Interviewer: What surface does this binder cover?

Designer: It lies along a helix of a bacterial DUF1330 domain-containing protein and reaches over the adjoining loop and strand. The patch is rich in alanine, with a proline in the middle and charged side chains around the edges.

Interviewer: The target sequence is: MTAHVSVQIRIKDRAKLKEYASQAPATVAAHGGRFIVRGNVTEVLSGNADLDVVAMIEFPDAETARRWYNSAEYQALIPIREQGADMVFALVEMP

The starting design, a 64-residue minibinder, is: SESKKIVKKFYKALSKLAKNSPEAQKVVDEYYKILLKAAEGDDDDELIDLMIEAMNKVIAILMQ

How do they meet?

Designer: Through the binder's first and third helices. Every structure and binding outcome here is a computational estimate, and none has been measured. Each variant is made from the incumbent, the best design so far, and compared with it.

Interviewer: On helix 3, binder I48 rests against target A21 and S22, and I59 against target G32 and R34. Could I48F+I59L cost the binder some of its grip?

Designer: No, the predicted grip stays about as before, so neither change is kept. F48 meets target A21 and R38, while L59 adds target A29 and G33. The pose shifts, and helix 1 gains some contacts while losing others, which may even out.

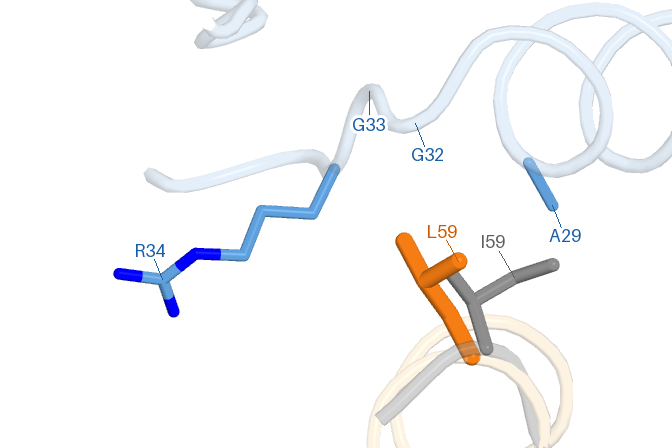
I59L beside target A29 and G32 to R34, with the old binder laid onto the new pose, the old side chain gray, the new one orange and target residues blue. Here and below, any dashes link polar atoms that lie close in one sampled model; the description keeps to bonds found in a majority of the models.

Interviewer: Binder N56, on helix 3, hydrogen-bonds to the backbone of target F35. Should I expect N56V to boost binding?

Designer: No, expect a decline, so N56 stays. The variant cannot be placed reliably on the target. Valine's side chain cannot form hydrogen bonds, so a lost tether to the strand is a plausible cause.

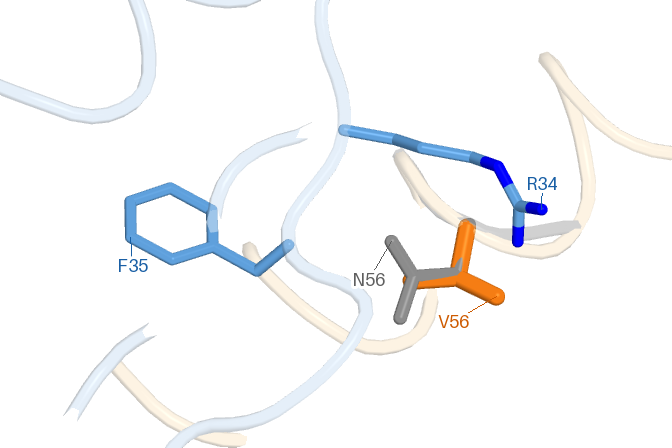
N56V near target R34 and F35, with the variant laid onto the earlier pose.

Interviewer: Binder D45, early in helix 3, only grazes target K18. What's the verdict on D45H?

Designer: Unfavourable, with weaker predicted binding, and the starting design stays. The variant's pose is too uncertain to read contacts from. Perhaps histidine fits poorly beside this positively charged edge, but one faint contact explains little.

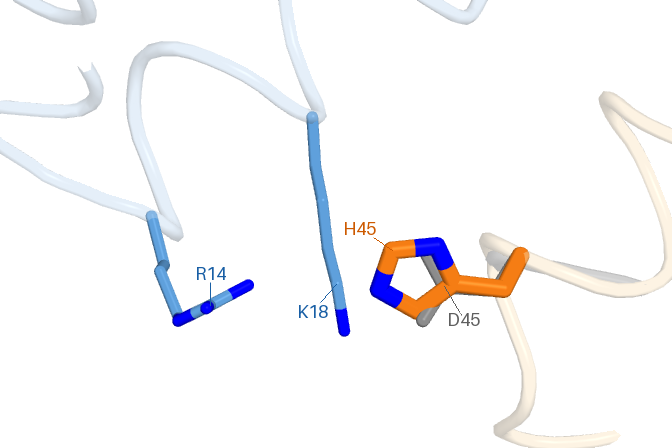
D45H near target R14 and K18, with the variant laid onto the earlier pose.

Interviewer: Binder I6, on helix 1, touches target S22 and Q23, while I59 sits on target G32 and R34. Would swapping the incumbent for I6L+I59R improve our hit?

Designer: Yes, a large predicted improvement, and both changes carry forward. L6 lies against target K18, E19 and S22. R59 hydrogen-bonds to the backbone of target G32 and touches G33 and R34, despite sharing the latter's charge. Binder S3 gains a hydrogen bond to target K18, while binder F10 leaves target P25 and A26. Helix 1 may be better seated, but the credit belongs to the pair.

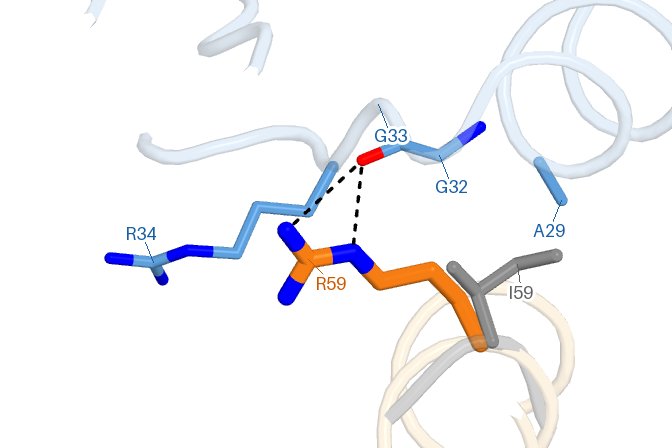
I59R beside target A29 and G32 to R34, with the old binder laid onto the new pose.

Interviewer: Given that hydrogen bond from binder R59 to target G32, would R59A be a step backward?

Designer: No, the prediction is more like standing still, and R59 remains. A59 only brushes target A29 and G33, while binder L14 picks up target A26. The arginine's bond seems dispensable, perhaps because repulsion from target R34 offsets it.

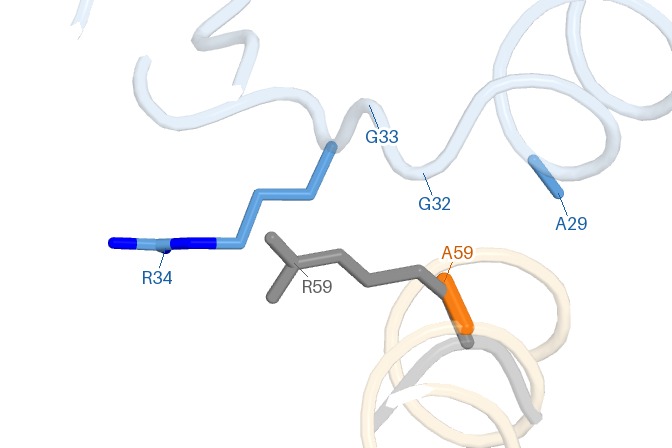
R59A beside target A29, G32, G33 and R34.

Interviewer: Binder M55, on helix 3, nestles against target P25, A29 and F35. Could M55L cost some grip?

Designer: Yes, the modelled grip loosens sharply, and the change is dropped. L55 touches target P25 and A26 but misses A29 and F35, and binder N56 and M63 lose contacts with the strand and loop. Leucine's forked side chain may fit badly where flexible methionine can adapt.

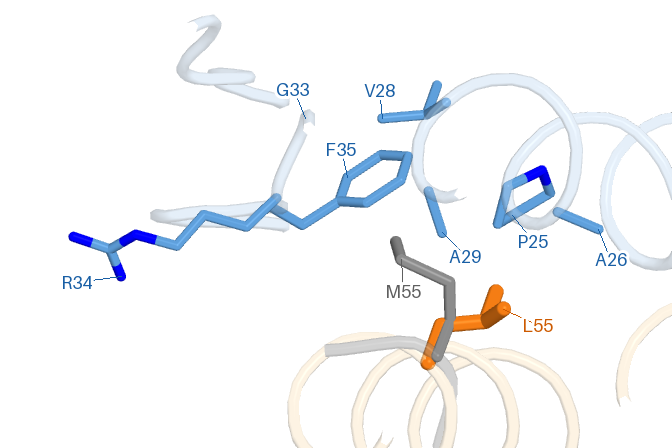
M55L among target P25, A26, A29 and F35.

Interviewer: Binder R59 bonds to the target's loop, close to the positive target R34. Should I expect R59Q to boost binding?

Designer: No, expect essentially no change, so the incumbent holds. Q59 keeps the backbone hydrogen bond to target G32 and touches A29 and G33, while binder M63 loses target G32. Removing the like charge apparently brings little net benefit.

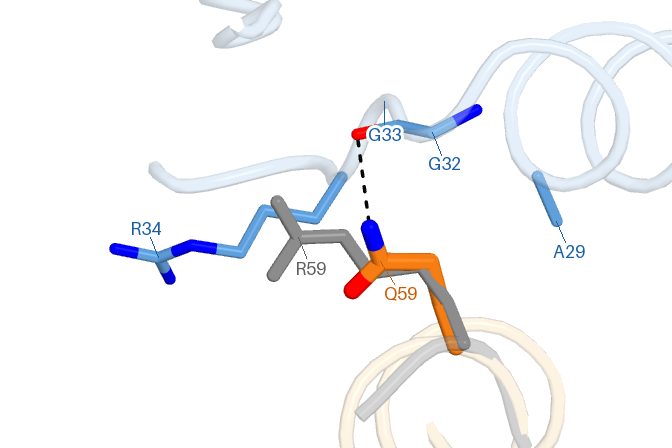
R59Q beside target A29, G32, G33 and R34.

Interviewer: With binder M55 spanning target P25, A29 and F35, what's the verdict on M55F?

Designer: Unfavourable, with far weaker predicted binding, so it is set aside. No dependable pose emerges. Phenylalanine is hydrophobic like methionine, but I suspect its rigid ring needs more room than this spot offers.

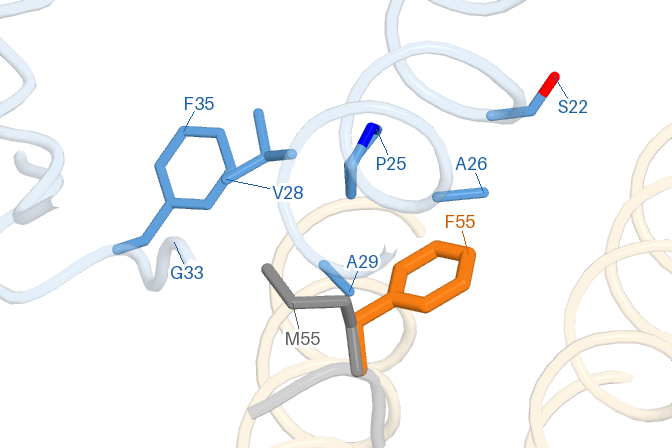
M55F among target P25, V28, A29 and F35.

Interviewer: Binder L6 contacts target K18, E19 and S22. Would replacing the incumbent with the L6F variant be an improvement?

Designer: No, a large computed setback, and L6 stays. F6 retains target E19 and S22 but loses K18. Farther away, binder I48 loses target S22 and binder N56 stops leaning on target R34. The ring may disturb how both helices sit.

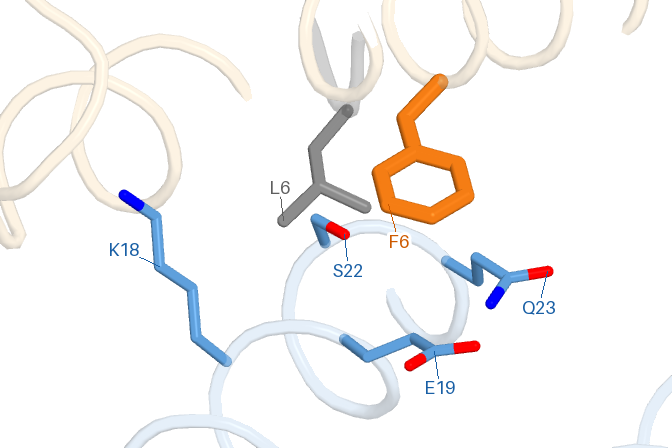
L6F beside target K18, E19, S22 and Q23.

Interviewer: Binder A13, on helix 1, hardly reaches target A26. Would A13V be a step backward?

Designer: Yes, predicted binding worsens greatly, so alanine remains. V13 still only skims target A26, while binder M55 trades target F35 for A26. The local contact doesn't explain so large a loss, though the added bulk may nudge the binder's helices out of position.

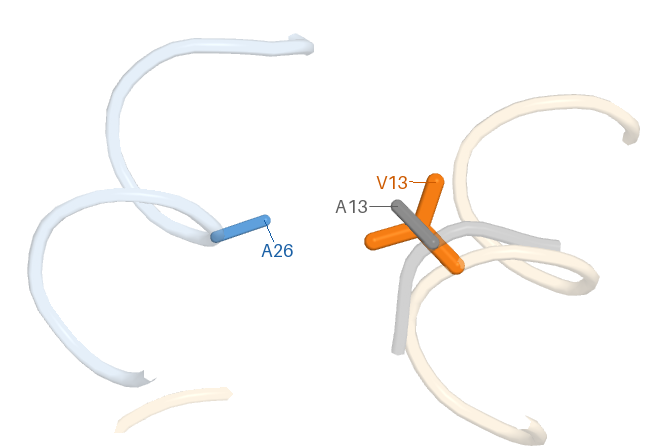
A13V beside target A26.

Interviewer: Farther along helix 1, binder L17 now covers target A26, A29 and A30. Could L17V cost the binder some grip?

Designer: No, the predicted grip tightens, and this variant becomes the incumbent. V17 keeps target A29 and A30 but gives up A26, and binder M63 loses target G32. Those losses don't explain a gain, but a shorter side chain may settle more easily against the low alanine surface.

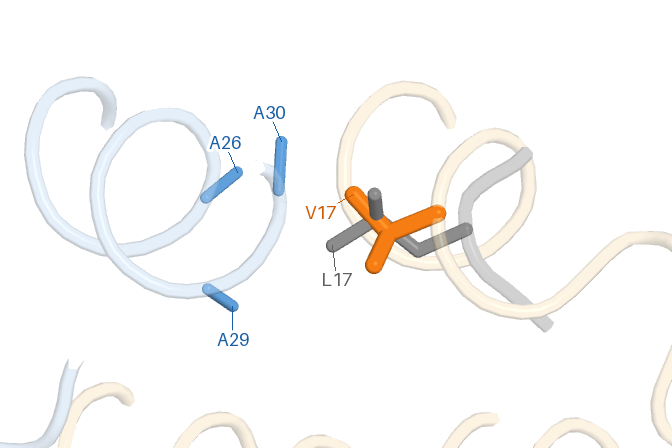
L17V beside target A26, A29 and A30.

Interviewer: Binder M51, within helix 3, touches target S22. Should I expect a boost from M51P?

Designer: No, expect a steep decline, so M51 is retained. P51 still touches target S22, but binder L6 and I48 both lose it, and binder D45 forms a salt bridge with target R14. Proline lacks the backbone hydrogen that a helix relies on, so it probably distorts helix 3 and moves its neighbours.

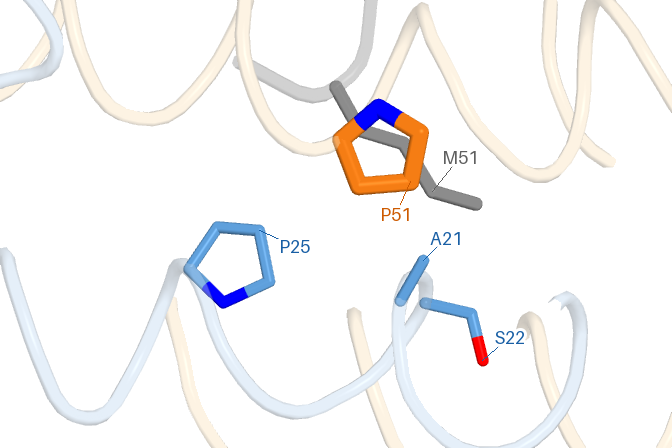
M51P beside target A21, S22 and P25.

Interviewer: In this incumbent, binder M55 presses on target P25, V28, A29 and F35. What's the verdict on M55S?

Designer: Favourable: predicted binding improves greatly, making this the new incumbent. S55 touches only target P25, but its neighbours gain. Binder L14 reaches target A26, binder I52 reaches target P25, and binder D45 forms a salt bridge with target R38. A small residue probably lets the surfaces close together, which also fits the losses with leucine and phenylalanine.

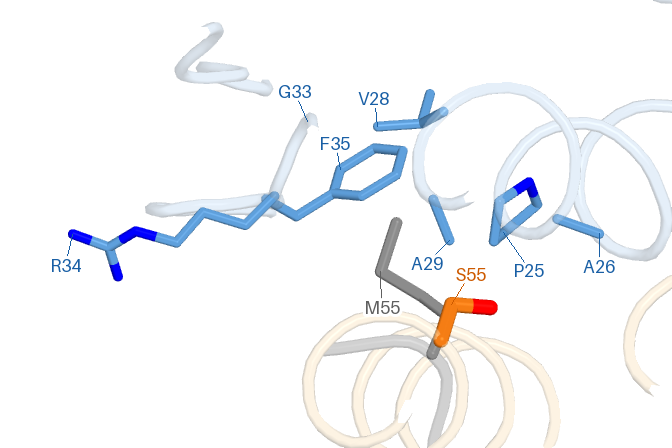
M55S among target P25, V28, A29 and F35.

Interviewer: On helix 1, binder S3 hydrogen-bonds to target K18, and L14 rests on target A26. Would moving to S3E+L14I improve our hit?

Designer: No, it's a lateral move in the predictions, and neither change is adopted. E3 makes a salt bridge with target K18, and I14 keeps target A26. Each replaces an interaction with a similar one, and in water a salt bridge may be worth little more than a hydrogen bond.

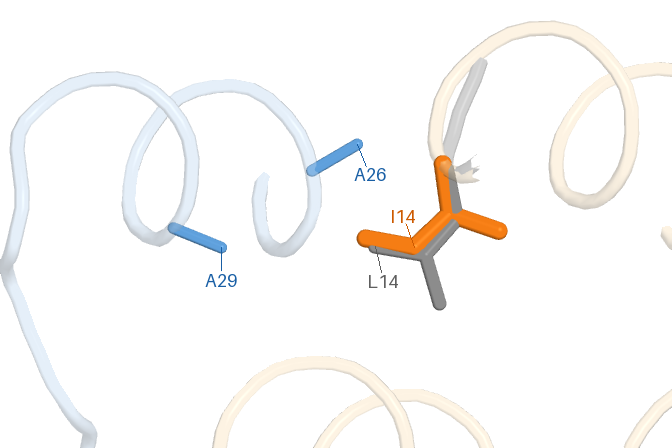
L14I beside target A26 and A29.

Interviewer: Binder S55 meets target P25, and R59 stretches across target A29 and G32 to R34. Would S55A+R59A be a step backward?

Designer: No, computed binding roughly stands still, as does the incumbent. A55 keeps target P25, and A59 touches target A29 and G32 without the hydrogen bond. Neither polar side chain appears essential.

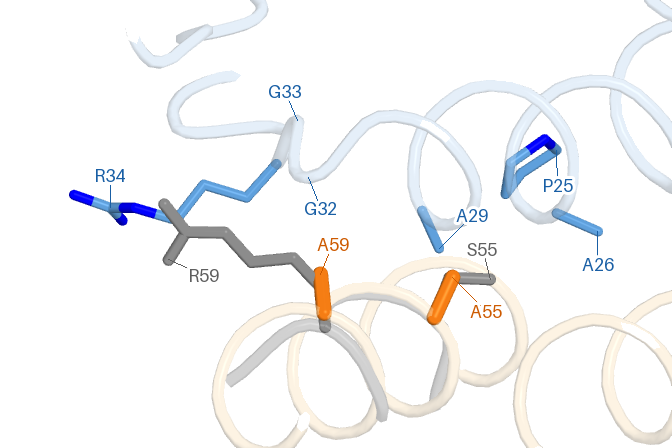
S55A+R59A with target P25, A29, G32 and R34.

Interviewer: Binder L6 still lies against target K18, E19 and S22. Could L6H loosen the grip?

Designer: No, the modelled grip stays much as before, and leucine is kept. H6 touches the same target residues. Histidine is smaller and more polar than phenylalanine, which may explain why this charged stretch accepts it, although the two were tried in different incumbents.

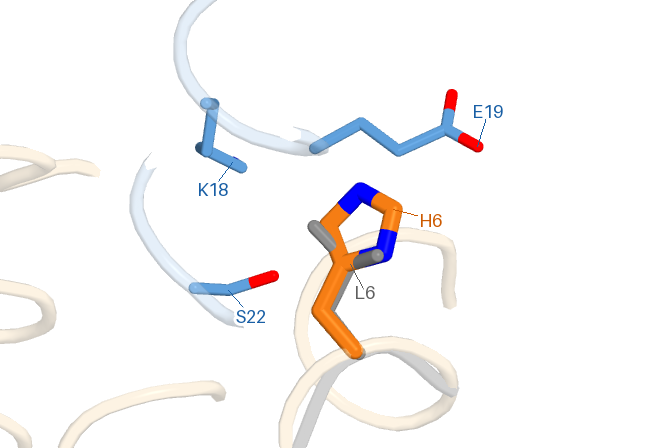
L6H beside target K18, E19 and S22.

Interviewer: Binder D45 now has a salt bridge to target R38 and a hydrogen bond to target N40. Should I expect D45Q to boost binding?

Designer: No, expect about the same, so D45 stays. Q45 keeps the bond to target N40 but loses the bridge, and binder I48 slips off target R38. Binder D49 also pairs with that arginine, which may make the charge at 45 expendable. Flexible glutamine may fit where histidine, in the earlier pose, did not.

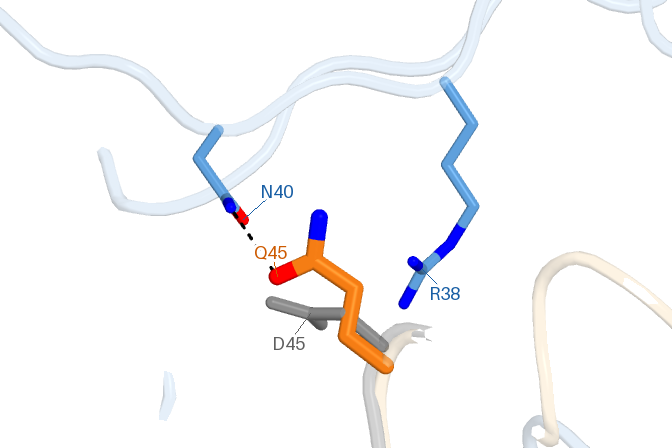
D45Q beside target R38 and N40.

Interviewer: Binder S55 touches just target P25. What's the verdict on S55A alone?

Designer: Neutral. Predicted binding is about unchanged, and serine remains. A55 makes the same contact with target P25, suggesting that small size matters here and the hydroxyl adds little.

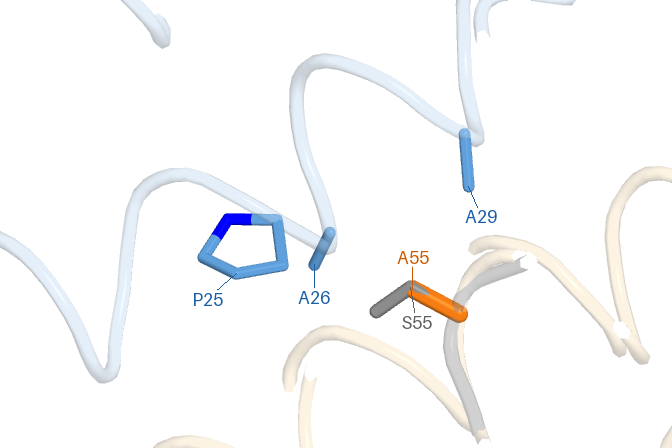
S55A beside target P25, A26 and A29.

Interviewer: Which design comes out best overall?

Designer: The one carrying I6L+L17V+M55S+I59R, which has a confidently modelled interface and is predicted to bind far better than the start. Its sequence is: SESKKLVKKFYKALSKVAKNSPEAQKVVDEYYKILLKAAEGDDDDELIDLMIEASNKVRAILMQ

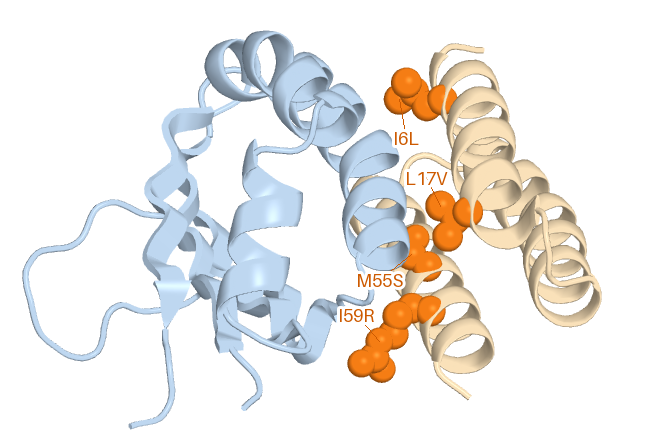
The whole final complex, with the target pale blue, the binder pale orange and the side chains that differ from the start as orange spheres.

Interviewer: What does this target want from a binder?

Designer: The predictions favour a close fit over the target's P25 and nearby alanines. That means serine or alanine at binder position 55, alanine over valine at 13, and valine over leucine at 17. Around them, binder L14, I48, M51 and I52 supply hydrophobic packing, while leucine or histidine at 6 suits target K18, E19 and S22.

Along the strand, they favour keeping binder N56 for its bond to the backbone of target F35. Binder D49 pairs with target R38, and either aspartate or glutamine at 45 can reach target N40. Binder position 59 is tolerant, accepting arginine, glutamine or alanine. The choices to avoid are bulk at 55, phenylalanine at 6, proline at 51 and, judging from the starting design, histidine at 45 or valine at 56.